A binder for this site on CysO, a sulfur carrier protein from Actinomycetes, has to reconcile two kinds of chemistry. The target's strands present greasy side chains, methionine, isoleucine and tyrosine among them, which favor burial. Around them lie acidic residues and exposed backbone, which need polar partners if they are to give up their water.

The target sequence is: MLRAIADDQTVLEVRGATITAVLDELRARYPALERRLRDESGALRRYVNFYVDGEECRRLSGADTPLSAATELMIIPSVAGG

The starting binder is a nanobody of 113 residues: QVQLQESGGGLVQAGGSLRLSCAASGNTVSIKIMGWYRQAPGKEREFVAAIRKDGRQYYADSVKGRFTISRDNAKNTVYLQMNSLKPEDTAVYYCASGMLRYWGQGTQVTVSS

This is the structural model for those sequences.
């Protein structure tokens, strides 16, 4: 089970062996949230950072980064309109 | 309501160091993550670093290894230690919390070549 923070007080438990799999499951349950995370081609949005236990996924295997049941996926906007 | 107050900005030569502070006050019970964004002229405000209440840290790739974020939960204060500064780090640095709902007024960091 993985955690994605949509706000300070929301943690979502989502199954998936990779970031892609988690986001596919998220799309089925919360399509509006998923649209904020991936573009129409299915690529991770460049202005969103995805941290796997503290390491941003582009330093790992990107969307193919493997996840275990204990893994925390933290999502942080890399650009903000302040 | 939460108020964020930054301090520690200034002018420094490339290769130098600065330490920024951000003190949170007001209704801080709901704040689980605090961090820093920065904005250079003509550019969007971009993520720098964040720290959770439990101490878990997150960094933008451009600063990882050079910047260190820390927090003192008793004082509701986060710190950004900035080492090996580059001219590209020149920006207004904003403290942020609460899903980016609360922002400080910003502190200028200028790195001269």
């Amino acid at each position: 089970m993985l955690r994605a923070i949509a706000d300070d007080q929301t943690v979502l438990e989502v199954r998936g062996a990779t970031i892609t799999a988690v986001l596919d499951e998220l799309r089925a349950r919360y399509p509006a949230l998923e649209r904020r995370l991936r573009d129409e081609s299915g690529a991770l949005r460049r202005y969103v950072n995805f941290y796997v236990d503290g390491e941003e996924c582009r330093r790992l295997s990107g969307a193919d980064t493997p996840l275990s049941a204990a893994t925390e996926l933290m999502i942080i906007p890399s650009v903000a309109g302040g | 309501q939460v108020q964020l107050q930054e301090s520690g900005g200034g002018l420094v030569q490339a290769g130098g160091s600065l330490r920024l502070s951000c003190a949170a006050s007001g209704n801080t019970v709901s704040i689980k993550i605090m961090g820093w964004y920065r904005q250079a002229p003509g550019k969007e405000r971009e993520f720098v670093a964040a720290i959770r209440k439990d101490g878990r840290q997150y960094y933008a790739d451009s600063v990882k290894g050079r910047f260190t974020i820390s927090r003192d939960n008793a004082k509701n204060t986060v710190y950004l230690q900035m080492n090996s500064l580059k001219p590209e780090d020149t920006a207004v640095y904003y403290c942020a919390s609460g899903m980016l709902r609360y922002w400080g007024q910003g502190t200028q960091v200028t790195v001269s070549s």

Residues are numbered sequentially along each chain, not by an antibody scheme. Nothing here is measured in an experiment: the structures and the effects on binding are all computational predictions.

In the starting model, the binder's framework residues Y37, E44, R45, F47 and W103 hold the target's I76 to A80 stretch. The binder's CDR2 covers target Y51, G54, M74 and I76 and pairs with E72, while CDR1 and CDR3 meet the target around D8. Each round is compared with the reference, the best design so far, which is initially this one.

## Round 1: D54S and M99L

The binder receives D54S in CDR2 and M99L in CDR3, and the pair is expected to enhance affinity. M99 lies along target A6, D7 and D8, with a hydrogen bond to the D8 backbone. L99 gives up that bond and rests against D7 and I76, a plausible hydrophobic partner for leucine. Binder I33 also reaches target M74, and binder R56 engages target D53.

Position 54 has no lasting contact as either residue, though removing a negative charge may help near an acidic surface. Neither replacement can take the credit alone, and both enter the reference.

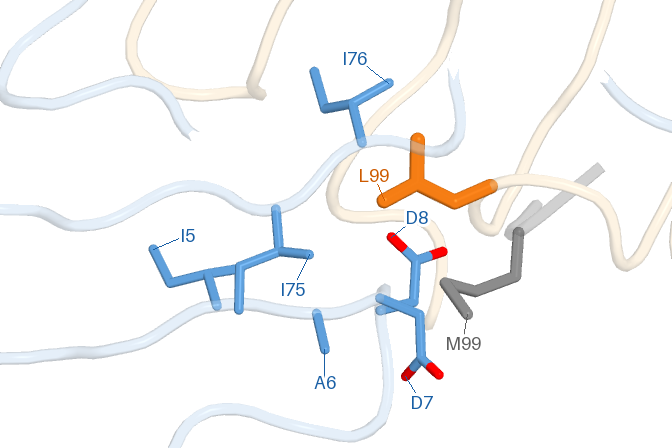
M99L beside target A6, D7, D8 and I76, with the old side chain in gray, the new one in orange and target residues in blue. In every panel, a dashed line is a polar contact in that particular model; the description keeps to bonds found in a majority of the models.

## Round 2: L99F and R101V

With L99F and R101V, both in CDR3, computed binding goes down sharply. F99 keeps the contact with target D7 but misses I76, so the ring may fit this spot less well than leucine. V101 loses the arginine's faint contact with target Q9, and binder K32 loses a backbone hydrogen bond to target D8. Either replacement could be responsible, and neither is kept.

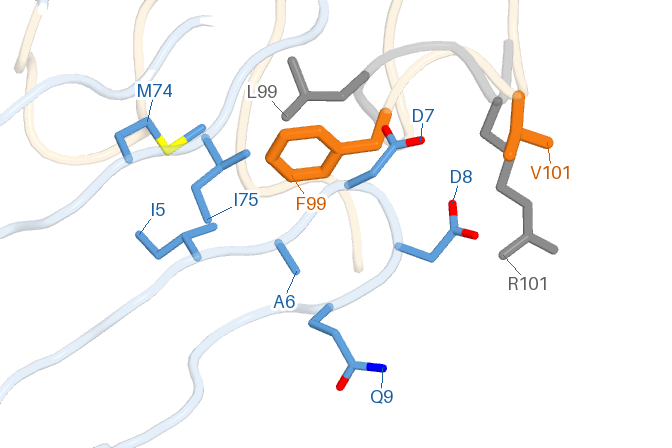
L99F and R101V, with target D7, D8, Q9 and M74.

## Round 3: S30G and Y58I

Combining S30G in CDR1 with Y58I in CDR2 is predicted to weaken binding greatly. Position 30 only grazes the target either way. I58 touches the same target residues as the tyrosine (Y51, G54, M74 and I76), but backbone-mediated hydrogen bonds disappear from binder K32, R56 and Y59. A short, branched side chain may support its neighbors less well than a broad ring, although glycine could also loosen CDR1. The reference stands.

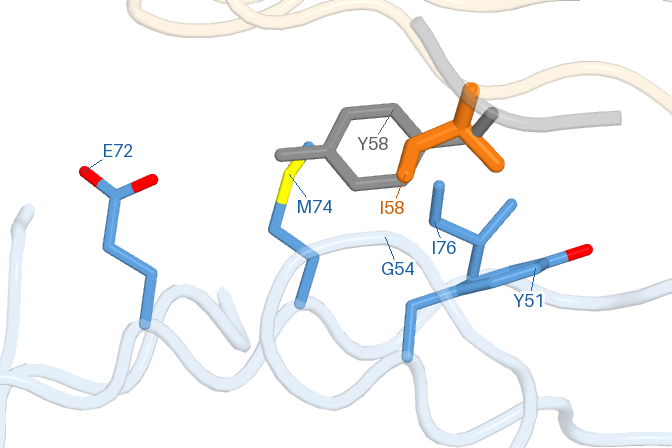
Y58I among target Y51, G54, M74 and I76.

## Round 4: L100G

L100G removes a side chain from CDR3, and the modelled interface improves. L100 lies against target P77 and A80, whereas G100 makes no persistent contact. Binder E44 picks up target V79, and binder L99 lets go of D7.

Contacts alone do not explain the gain. The leucine may crowd the stretch of target that the framework holds, or glycine may let the loop take a more comfortable shape. G100 joins S54 and L99 in the reference.

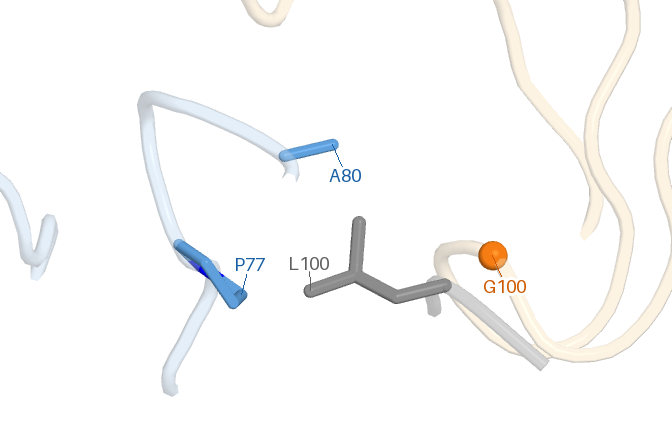
L100G next to target P77 and A80.

## Round 5: I33F and Q57T

I33F in CDR1, together with Q57T in CDR2, is expected to reduce affinity. I33 both touches target M74 and forms a backbone hydrogen bond with target D8. F33 preserves only the M74 contact, and a new salt bridge from binder R101 to D8 apparently does not compensate. Position 57 brushes target G54 before and after. The pair is dropped.

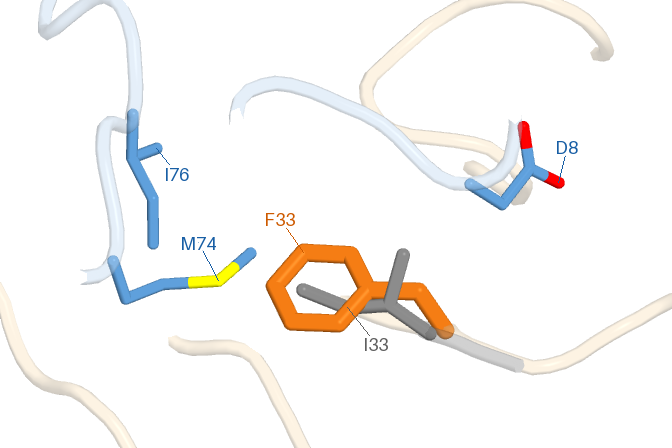
I33F with target D8, M74 and I76.

## Round 6: I33F

When I33F is made alone, computed binding again goes down, so the previous loss does not require Q57T. The ring reaches target I76 as well as M74, and binder R101 again pairs with target D8. However, binder positions 32 and 33 both lose their backbone hydrogen bonds to D8. The extra bulk probably shifts CDR1, trading well-aligned polar bonds for hydrophobic contact. I33 stays.

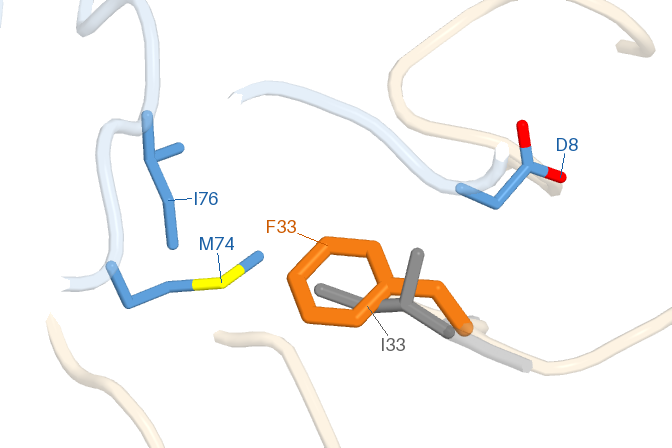
I33F on its own, near target D8, M74 and I76.

## Round 7: I33F and R52K

Here I33F is paired with R52K in CDR2, and the modelled interface deteriorates badly. F33 spreads over target I5, D8 and M74, again at the expense of CDR1's backbone bonds to D8. Like the arginine, K52 forms a salt bridge with target E72 and sits near the positive charge of target R3.

Binder R56 and Y58 gain polar contacts with E72, while binder R45 loses its packing against target A80. The drop exceeds that of I33F alone, suggesting that lysine is an imperfect substitute, at least beside F33. Neither replacement is adopted.

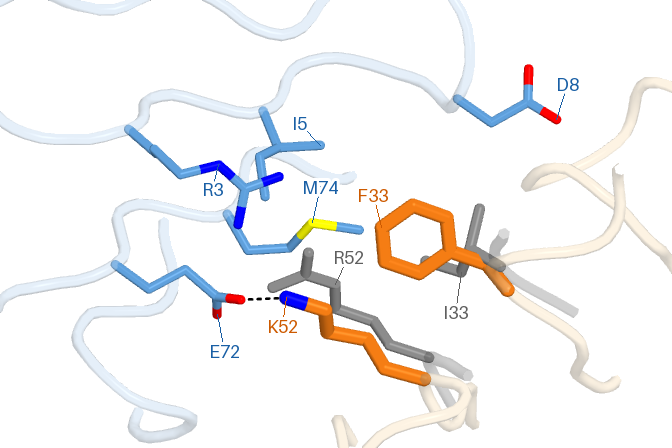
I33F and R52K, with target R3, I5, D8, E72 and M74.

## Round 8: R101L

The single CDR3 replacement R101L is predicted to weaken binding substantially. R101 only skims target Q9, and L101 has no stable partner. Farther away, binder Y37 loses its hydrogen bond to the backbone of target P77, while binder R56 and Y58 gain bonds to target E72.

So faint a direct contact hardly accounts for so large an effect. Arginine may contribute through long-range attraction to target D7 and D8, or by shaping CDR3. It remains in the reference.

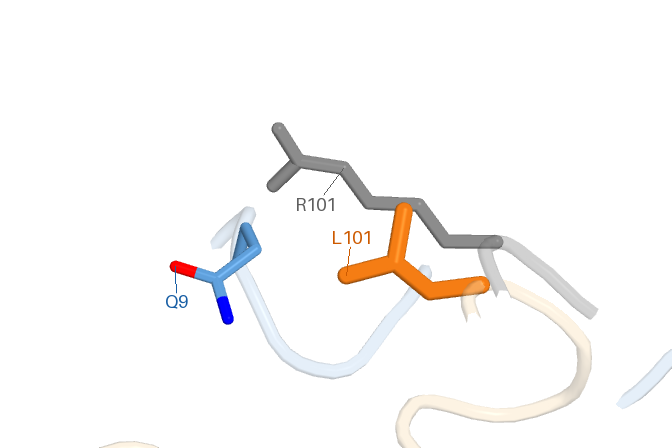
R101L near target Q9.

## Round 9: Y59W

Y59W in CDR2 is expected to reduce affinity. Both residues make the same backbone hydrogen bond to target Y51, and no other contact changes, so the contacts leave this result unexplained. The larger ring brings no new partner, and the binder keeps Y59.

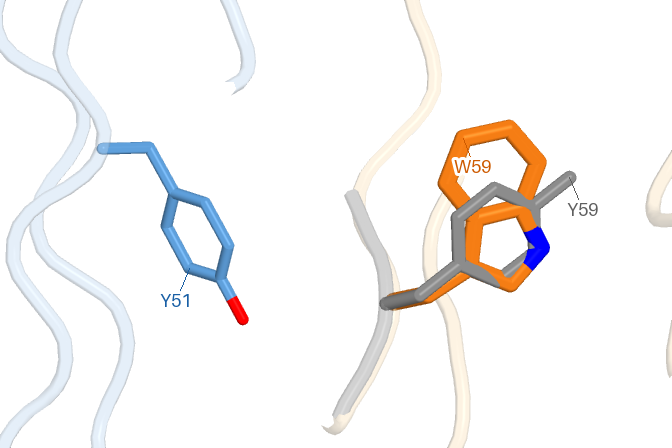
Y59W beside target Y51.

## Round 10: I31T and R101K

After I31T in CDR1 and R101K in CDR3, computed binding goes down. Position 31 stays at the fringe of target D8, and K101 loses the light touch on target Q9. Binder R52 and R56 gain salt bridges to target D8 and E72, respectively, but the binder's K32 bond to D8, I33 contact with M74 and Y37 bond to P77 all vanish.

The loss is milder than with R101L, consistent with positive charge helping at 101, though I31T clouds the comparison. The reference is unchanged.

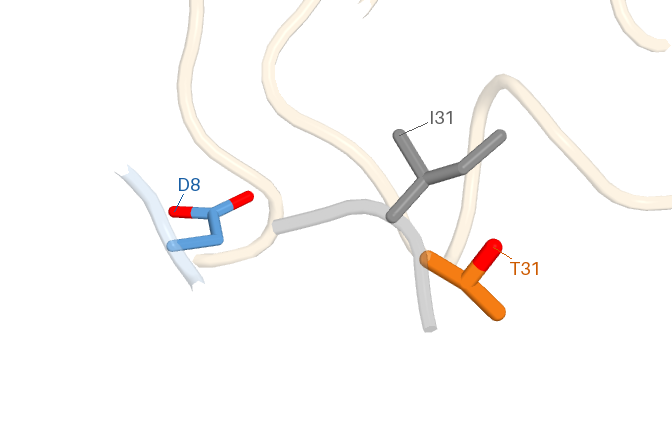
I31T near target D8.

## Round 11: R56L and G98T

R56L in CDR2 and G98T in CDR3 together are predicted to weaken binding severely. R56 lies against target D53, forming a salt bridge with its side chain and a hydrogen bond with its backbone. A leucine side chain can make neither, and L56 disengages.

T98 presses closer to target D8 than glycine does, while binder I33 loses its hold on D8 and M74. Lost charge pairing and crowding near D8 are both plausible causes, and both replacements are discarded.

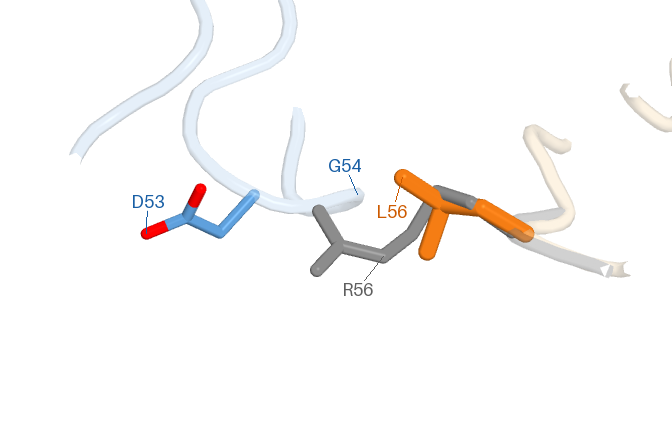
R56L with target D53 and G54.

## Round 12: Y58K and R101N

With Y58K in CDR2 and R101N in CDR3, the modelled interface deteriorates drastically. The variant cannot be placed reliably on the target, so its contacts are unknown. Lysine would bring a charge to the largely nonpolar patch that Y58 covers, including target Y51, M74 and I76, and asparagine removes the charge at 101. Their effects cannot be separated, and neither goes forward.

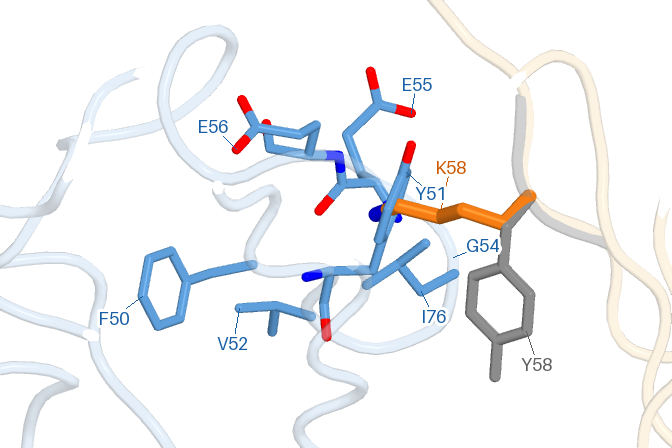
Y58K, with the variant laid onto the earlier design's pose, near target Y51, G54, E55 and I76.

## Round 13: Y58F and L99I

Two conservative replacements, Y58F in CDR2 and L99I in CDR3, are expected to reduce affinity markedly. F58 retains the tyrosine's partners. I99 extends from target I76 to D7, M74 and P77, while binder R45 loses its packing against target A80.

Touching more residues evidently need not mean fitting better. The missing hydroxyl at 58 or branching next to the backbone at 99 may matter, but the contacts do not settle which. The reference keeps Y58 and L99.

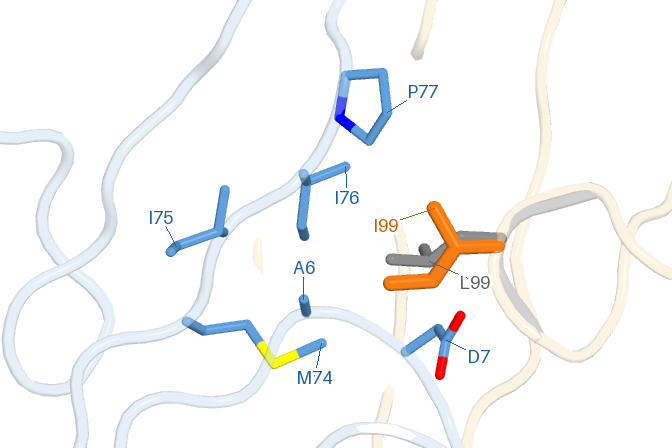
L99I among target D7, M74, I76 and P77.

## Round 14: K32I and I33L

The neighboring CDR1 replacements K32I and I33L are predicted to weaken binding. I32 leans on target D8 without the lysine's backbone hydrogen bond or its complementary charge. L33 keeps its own backbone bond to D8 but loses target M74, which binder R52 now touches. Binder R56 also loses its salt bridge to target D53. Each replacement gives up something that could matter, and neither is retained.

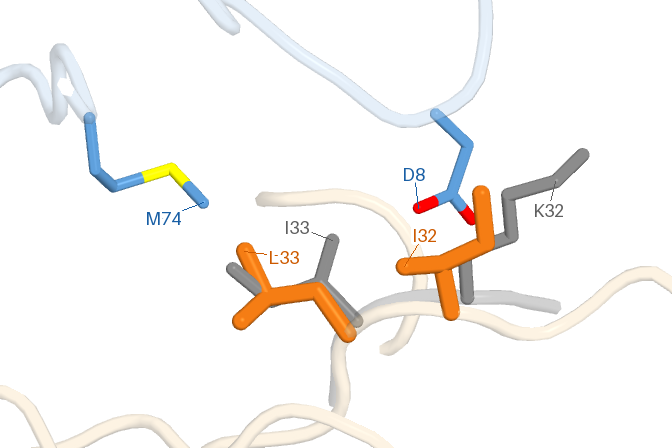
K32I and I33L, with target D8 and M74.

## Round 15: Q57K

Q57K in CDR2 leaves computed binding essentially unchanged. Glutamine and lysine alike only brush target G54. Added positive charge seems to offer little at this peripheral position, even on a target rich in acidic residues. The reference keeps Q57.

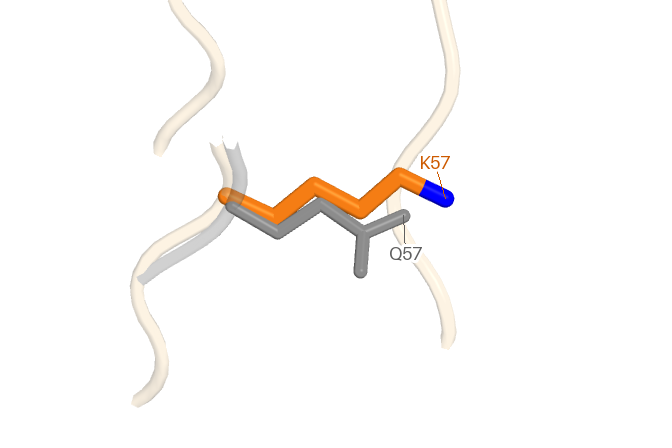
Q57K, with no target residue close enough to be drawn.

## Round 16: Y58L

Y58L, made alone in CDR2, is expected to reduce affinity greatly. The tyrosine spans target Y51, G54, M74 and I76, whereas the leucine variant yields no trustworthy binding arrangement. Hydrophobicity alone therefore seems insufficient. Tyrosine's flat ring and hydroxyl may both count, since the isoleucine, lysine and phenylalanine variants also fare poorly in the predictions, albeit alongside other replacements. Y58 stays.

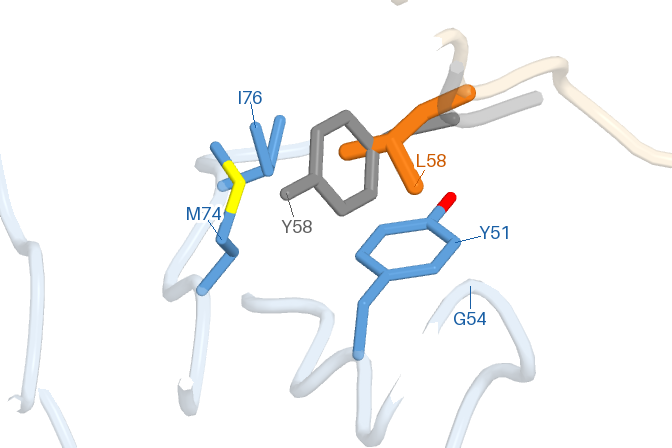
Y58L with target Y51, G54, M74 and I76.

## Round 17: I33Y and R56Y

I33Y in CDR1 and R56Y in CDR2 send computed binding steeply down. Y33 rests against target D8 and M74, but binder positions 32 and 33 lose their backbone bonds to D8, as with I33F alone. Y56 contacts target D53 and G54 and hydrogen-bonds to their backbone, yet cannot form arginine's salt bridge. A new bridge from binder R101 to target D7 does not appear to make up for these losses, and the pair is set aside.

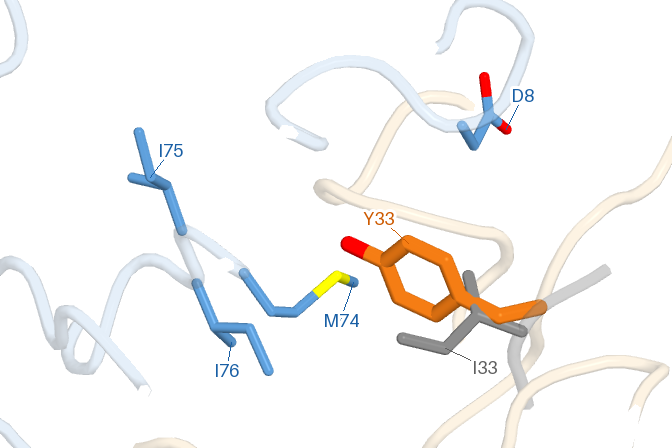
I33Y near target D8, M74 and I76.

## What this target favors

The best design is the reference from round 4, carrying D54S, M99L and L100G. It is predicted to bind much more strongly than the starting nanobody, with moderate confidence in the modelled interface.

Its sequence is: QVQLQESGGGLVQAGGSLRLSCAASGNTVSIKIMGWYRQAPGKEREFVAAIRKSGRQYYADSVKGRFTISRDNAKNTVYLQMNSLKPEDTAVYYCASGLGRYWGQGTQVTVSS

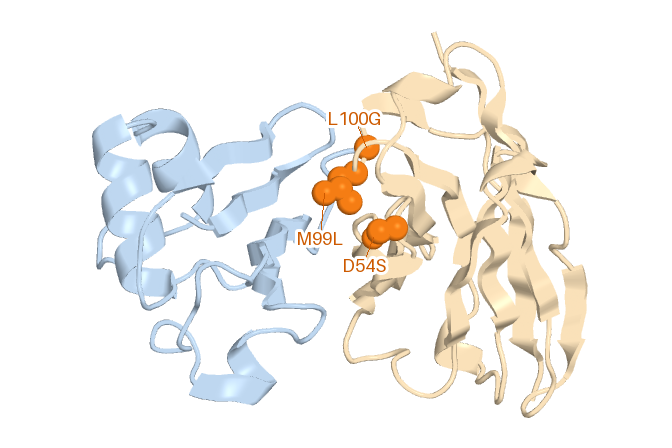
The whole final complex, with the target in pale blue, the binder in pale orange and the side chains that differ from the start as orange spheres.

The predictions favor a binder that covers the target's nonpolar patch with well-fitted side chains: tyrosine at 58 over target Y51, M74 and I76, isoleucine at 33 against M74, and leucine at 99 against I76. They prefer glycine to leucine at 100. Serine at 54 is supported only in combination with L99.

Around that patch, the models favor preserving the backbone hydrogen bonds from binder K32 and I33 to target D8, and from binder Y59 to target Y51. They also favor arginine at binder 52 and 56, facing target E72 and D53, and at 101 despite its slight direct contact. In the framework, binder Y37, E44, R45, F47 and W103 hold the target's I76 to A80 stretch, and binder D61 and K64 pair with target R59 and E55. These framework positions are never varied, so their side-chain preferences remain untested.

The predictions argue against aromatic rings at binder 33, tryptophan at 59, replacing the tyrosine at 58, and removing the positive charge at 56 or 101. Extra contacts that come at the cost of the backbone bonds to the target are consistently a poor trade in these models.